Client: The target is a Bifidobacteriaceae addiction module toxin of the RelE/StbE family.

Target sequence: MSSFNILVTQDAENDLKNIRDYIASNISKKTSVRIINLIKSSIERLSLFPQFAPVVKYEPWNSLGVRRIVVKNFLVYYRVVLEENTVYILKVTYGKRNQQTVLEQIDLLD

Starting minibinder: SAAEKKAELKAQYKVLAKKAKKLIKELKKAAKNGASAEEAEELKKKYEALVEQMKPVKAEIFEQDDDELEDLAQELLQYKDIMKALMEKILAQQ

This is the structural model for those sequences.
Amino acid sequence: MSSFNILVTQDAENDLKNIRDYIASNISKKTSVRIINLIKSSIERLSLFPQFAPVVKYEPWNSLGVRRIVVKNFLVYYRVVLEENTVYILKVTYGKRNQQTVLEQIDLLD
Amino acid sequence: SAAEKKAELKAQYKVLAKKAKKLIKELKKAAKNGASAEEAEELKKKYEALVEQMKPVKAEIFEQDDDELEDLAQELLQYKDIMKALMEKILAQQ
């Protein structure tokens, strides 16, 4: 079974750097290394069966064929280009569910 | 025990979350109404002290490798980010 090439876009590389720095500054360097390694390992596994995760249901991402995996509280967005045998890692973000809950709680404090 | 440590960390989270929510309310009011230089400095000191109190609790939570606890630590991170943005807005008004 052949594997896909993994290409991490500049935006995704910047996201990983920012996550590394953010976690190291706000929690610990040990935790930052652990989290970055988990994310990188999850990205590497996409080389084998990247179409296992469904295309996200939200526009504009759905029309662009963007897929998502979850790594702890982080989301990795990617696209599979079969013609190139390549997975493009597009974005790595903080999980939005916890952020939305926090914002809702603060809005209710009044 | 692991259960006792988890309960302890949840209790520490609750104290810190309550302090963060209270400070966010104060920061919102100051950002809306404008703060004196003295008020802004006092709020900055409260913010910095609370951030320093949060760090060791978050670090200890992640050492437990427990998904529920890690969600609580992520909430503390979000509170810190909100306080930072509000504090920056207040300082920019100076």

Consultant: Every structure and every effect on binding here is computed, not measured.

Client: The first candidate swaps binder Asp81 to Phe. The starting design has no reliable placement, so its contacts are unknown. Would you expect this to destabilise the complex?

Consultant: Yes, the complex is likely destabilised. Placement remains uncertain, so contacts cannot say why.

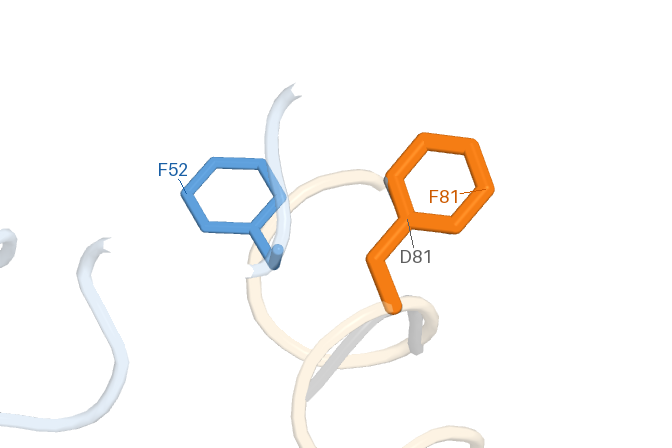
Asp81 to Phe, with the old binder overlaid on the new pose, the old side chain gray, the new one orange and target Phe52 blue. The close-ups each come from a single predicted structure, whose polar contacts are dashed; the text counts only contacts that most of the models share.

Client: Describe the change in predicted affinity from binder Leu77 to Phe, also in helix 3.

Consultant: Predicted affinity falls, so the starting design stays. Neither version docks convincingly enough to suggest a reason.

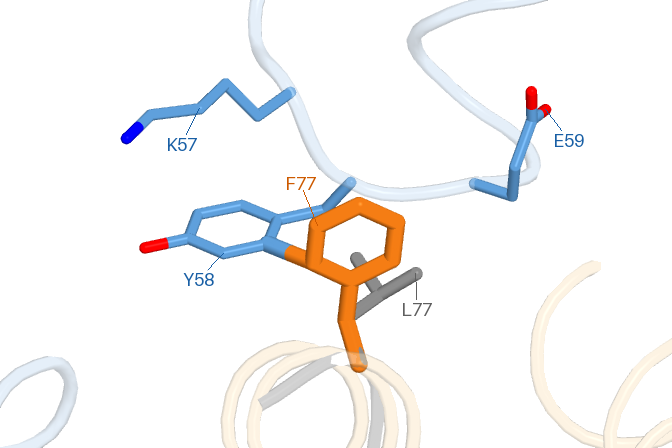
Leu77 to Phe, overlaid on the new pose, with target Lys57, Tyr58 and Glu59.

Client: What do binder Lys28 to Tyr in helix 1 and Tyr79 to Gln in helix 3 together do to binding?

Consultant: They are predicted to impair it and are dropped. With no dependable contacts before or after, neither swap can be singled out.

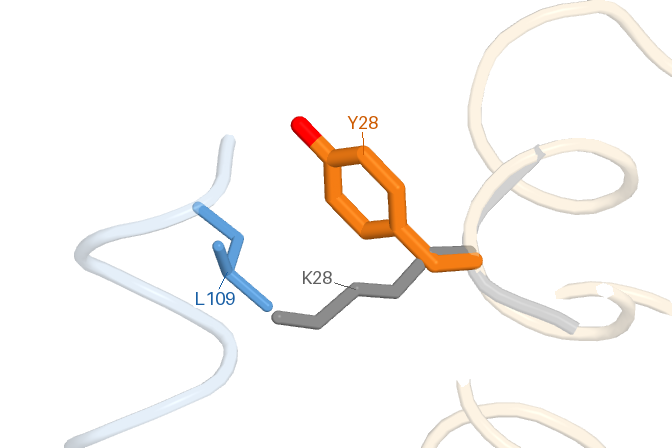
Lys28 to Tyr, overlaid on the new pose, with target Leu109.

Client: With binder Glu26 to Gln in helix 1 and Asp67 to Pro in a loop, is binding tightened or loosened?

Consultant: Tightened, by the look of the prediction, and both are kept. The binder now has a credible placement, though neither new residue holds a contact with the target. Proline may stiffen the loop, or shedding negative charge may help, but the effects cannot be separated.

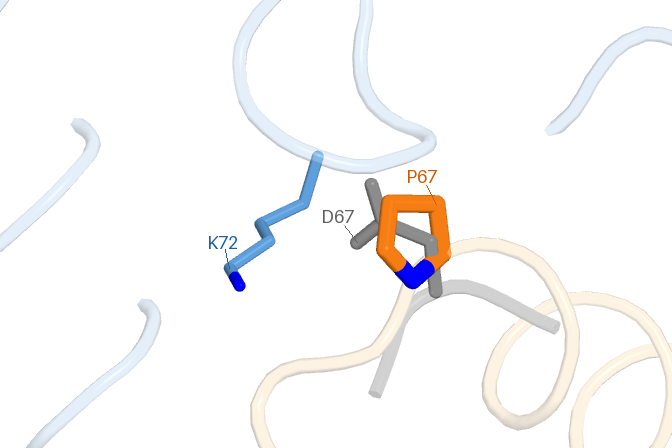
Asp67 to Pro, with target Lys72.

Client: Binder Glu70, in helix 3, forms a salt bridge with target Lys72. Would you expect Glu70 to Asp to destabilise the complex?

Consultant: No, it is likely stabilised greatly, making this the best design so far. Asp70 keeps the bridge, rests against Lys72 and adds a backbone hydrogen bond to target Asn73. The shorter side chain may draw the partners closer.

Elsewhere, binder Lys55 meets target Asn26, and binder Phe62 and Gln64 engage target Lys72. Binder Glu63 loses its salt bridge to target Lys30, while binder Gln74 gives up packing against target Asn73 and a hydrogen bond to target Tyr94.

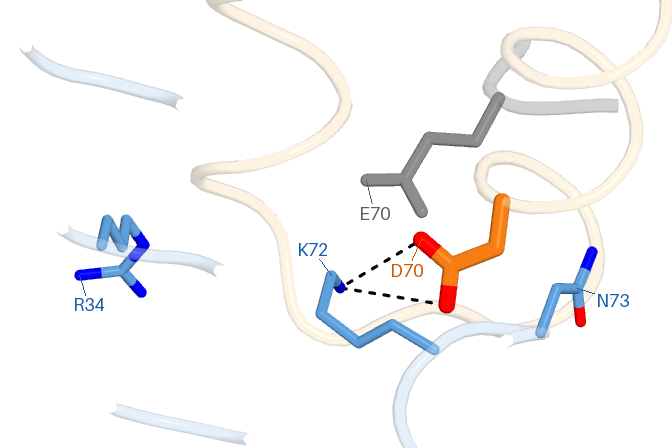
Glu70 to Asp, with target Arg34, Lys72 and Asn73.

Client: In binder helix 3, Ala73 grazes target Tyr94, while Lys80 lies against target Asn26 and hydrogen-bonds to it. How does predicted affinity change with Ala73 to Phe plus Lys80 to Arg?

Consultant: Predicted affinity falls sharply, and the binder loses its clear placement. The ring may be too bulky for that space, or arginine may disturb the Asn26 contact. Neither is kept.

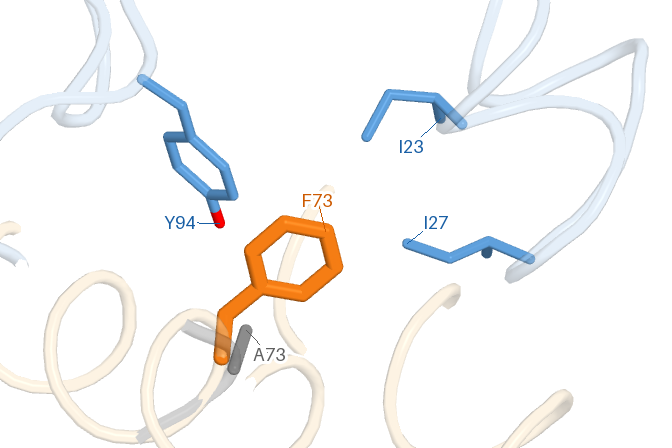
Ala73 to Phe, overlaid on the earlier pose, with target Ile23, Ile27 and Tyr94.

Client: Binder Lys58, in helix 2, touches target Ile27 and hydrogen-bonds to the backbone of target Asn26. Explain what Lys58 to Leu does to binding.

Consultant: It enhances predicted binding and is carried forward. Leu58 loses the hydrogen bond but stays against Ile27. A hydrocarbon side chain probably suits that greasy neighbour better than one ending in a charge.

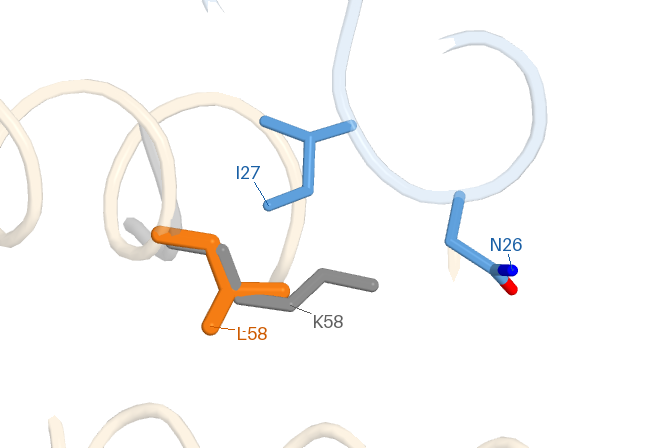
Lys58 to Leu, with target Asn26 and Ile27.

Client: Next door, binder Ala59 just brushes target Ile27 and Thr31. With Ala59 to Gln, is binding tightened or loosened?

Consultant: Seemingly neither, in the model, so alanine stays. Gln59 hydrogen-bonds to target Ser28, and binder Glu63 regains its bridge to target Lys30, but binder Leu77 slips off target Asn26. The gains and the loss may cancel.

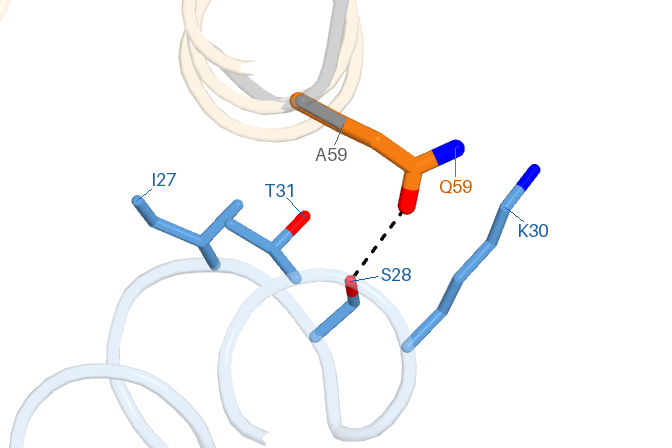
Ala59 to Gln, with target Ile27, Ser28, Lys30 and Thr31.

Client: Binder Lys21, in helix 1, has no lasting target contact, while binder Asp81 touches and hydrogen-bonds to target Tyr22. Would Lys21 to Arg plus Asp81 to Tyr destabilise the complex?

Consultant: Yes, it is likely destabilised severely, and both are dropped. No reliable placement remains. Replacing a small hydrogen-bond acceptor with a large ring is the more plausible cause, though the pairing leaves that unproven.

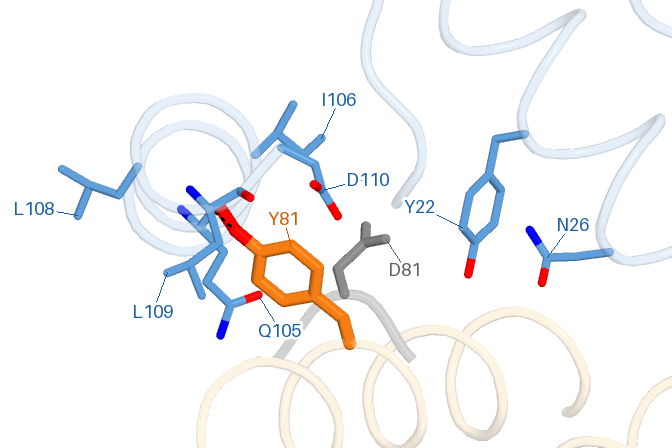
Asp81 to Tyr, with target residues including Tyr22, Asn26, Ile106 and Leu109.

Client: Binder Phe62, in helix 2, nestles among target Ile27, Thr31, Ile35 and Lys72, with a backbone hydrogen bond to target Arg34. Describe the change in predicted affinity from Phe62 to Tyr.

Consultant: Predicted affinity falls, so phenylalanine stays. Tyr62 keeps those contacts and adds a hydrogen bond to target Tyr94, while binder Gln74 loses touch with target Gly95. Fitting a hydroxyl into this largely nonpolar patch may cost more than the new bond repays.

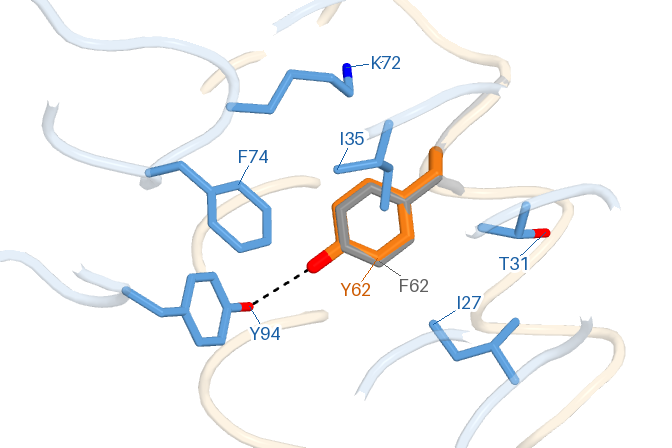
Phe62 to Tyr, with target Ile27, Thr31, Ile35, Lys72, Phe74 and Tyr94.

Client: Binder Asp70 engages target Lys72 and Asn73. What does the reverse swap, Asp70 to Glu, do to binding?

Consultant: It impairs predicted binding, so aspartate stays. Glu70 retains the packing and salt bridge with Lys72, and binder Asp65 gains a bridge to that lysine, but the backbone bond to Asn73 disappears. Since the charge is unchanged, length probably matters here.

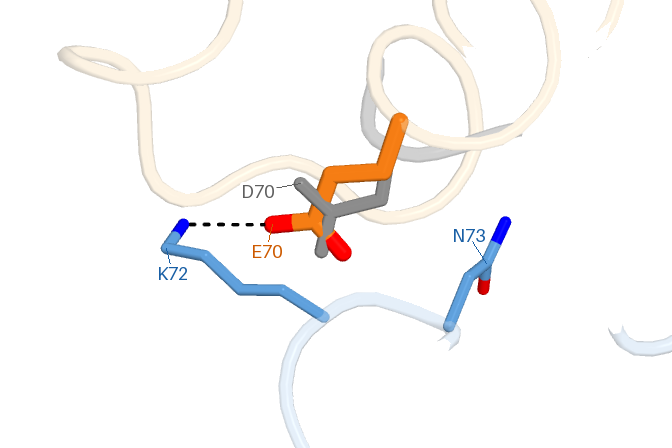
Asp70 to Glu, with target Lys72 and Asn73.

Client: Binder Lys55, in helix 2, leans on target Asn26. Does Lys55 to His tighten or loosen binding?

Consultant: It looks loosened in the prediction, and lysine stays. His55 trades the packing for a hydrogen bond to that asparagine's backbone. Lysine's flexible chain may fit this surface better than a rigid ring.

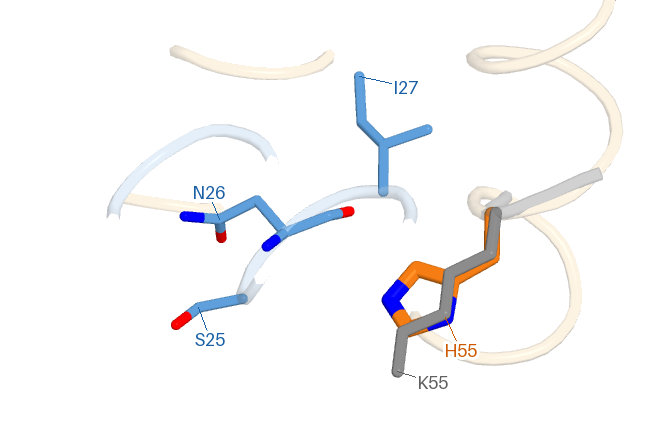
Lys55 to His, with target Ser25, Asn26 and Ile27.

Client: Binder Leu77 now sits against target Tyr22, Asn26, Ile27 and Tyr94. Would you expect Leu77 to Asn to destabilise the complex?

Consultant: Yes, likely by a lot, so leucine stays. The candidate no longer docks convincingly, probably because a polar amide cannot replace leucine among aromatic and aliphatic side chains.

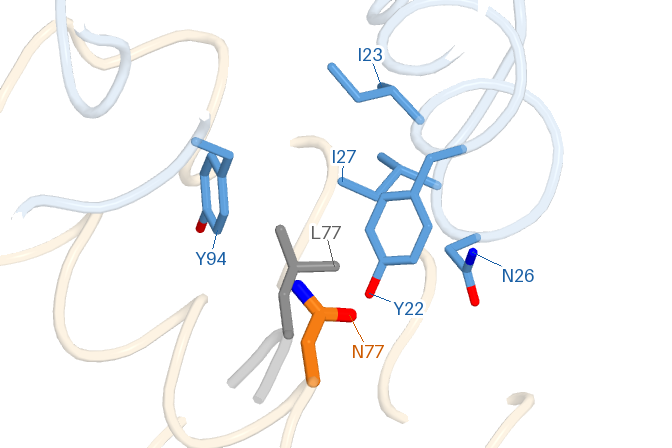
Leu77 to Asn, with target Tyr22, Ile23, Asn26, Ile27 and Tyr94.

Client: Binder Asp65, in the loop, only skims target Lys72. What happens to predicted affinity with Asp65 to Asn?

Consultant: Predicted affinity holds steady, and the swap is not adopted. Asn65 makes the same glancing contact, suggesting that this charge contributes little.

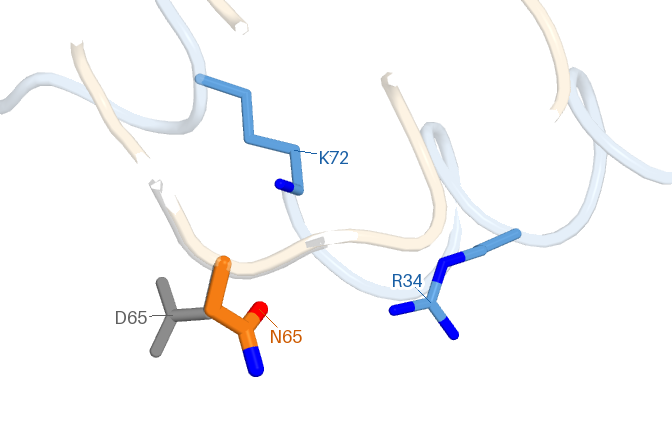
Asp65 to Asn, with target Arg34 and Lys72.

Client: Binder Gln74, in helix 3, hydrogen-bonds to target Asn73 and lies against target Tyr94 and Gly95. Explain what Gln74 to Trp does to binding.

Consultant: It greatly impairs predicted binding, so glutamine stays. The placement becomes unreliable. Tryptophan probably crowds this close approach to the target and cannot reproduce the amide's hydrogen bond.

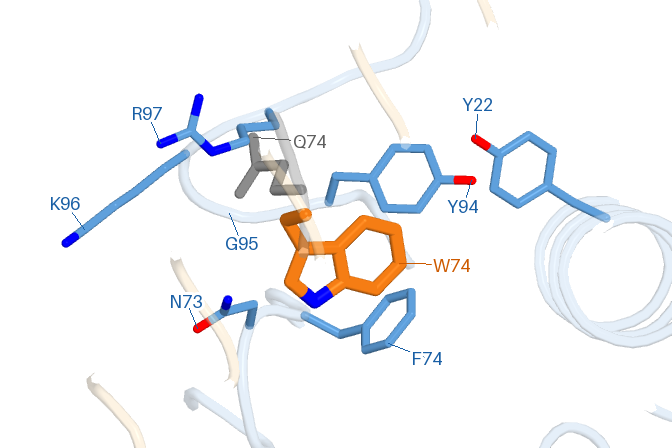
Gln74 to Trp, with target residues including Asn73, Tyr94 and Gly95.

Client: Binder Ile82, further along helix 3, touches target Leu109. With Ile82 to Tyr, is binding tightened or loosened?

Consultant: Seemingly neither, as modelled, so isoleucine stays. Tyr82 meets target Leu103 instead, binder Tyr79 reaches target Ile106, and binder Lys28 gains a salt bridge with target Asp107. One set of contacts may simply substitute for another.

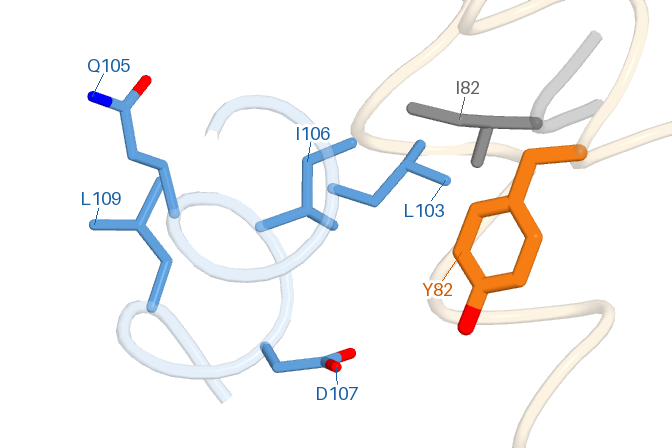
Ile82 to Tyr, with target Leu103, Gln105, Ile106, Asp107 and Leu109.

Client: Which design comes out best overall?

Consultant: The one carrying Glu26 to Gln, Lys58 to Leu, Asp67 to Pro and Glu70 to Asp. Its predicted binding is far better than the starting design's, and its interface is modelled with confidence.

Final sequence: SAAEKKAELKAQYKVLAKKAKKLIKQLKKAAKNGASAEEAEELKKKYEALVEQMKPVLAEIFEQDDPELDDLAQELLQYKDIMKALMEKILAQQ

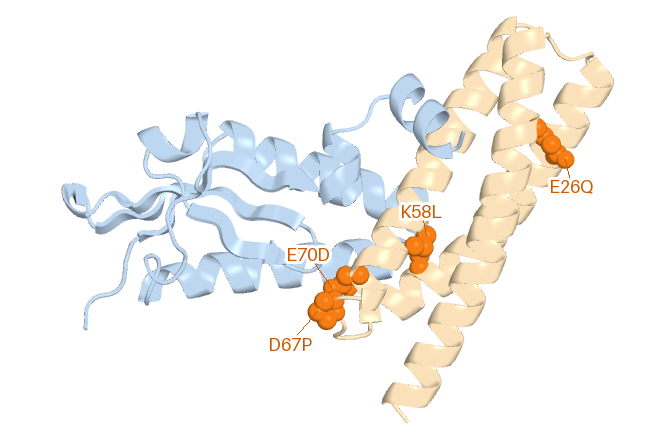
The final complex, with the target pale blue, the binder pale orange and side chains that differ from the start as orange spheres.

Client: What does this target want from a binder?

Consultant: The predictions favour a nonpolar centre, with binder Leu58, Phe62 and Leu77 gathered around target Ile27, and Leu77 also reaching target Tyr22 and Tyr94. Beside it, they favour a short acid, binder Asp70, at target Lys72 and Asn73, and a slim amide, binder Gln74, at target Asn73, Tyr94 and Gly95.

Around these, binder Lys55 and Lys80 meet target Asn26, and binder Asp81 hydrogen-bonds to target Tyr22. Binder Lys28, Ile82 and Leu86 hold the target's C-terminal end, where position 82 also tolerates tyrosine. Binder Gln26 and Pro67 are supported only as a pair.

The predictions argue against adding polarity at binder positions 62 and 77, lengthening the acid at 70, or placing histidine at 55 or tryptophan at 74. Large rings at 73 and 81 are suspect too, though the evidence is less direct. An extra hydrogen bond does not by itself promise better predicted binding: side-chain fit appears to count for more.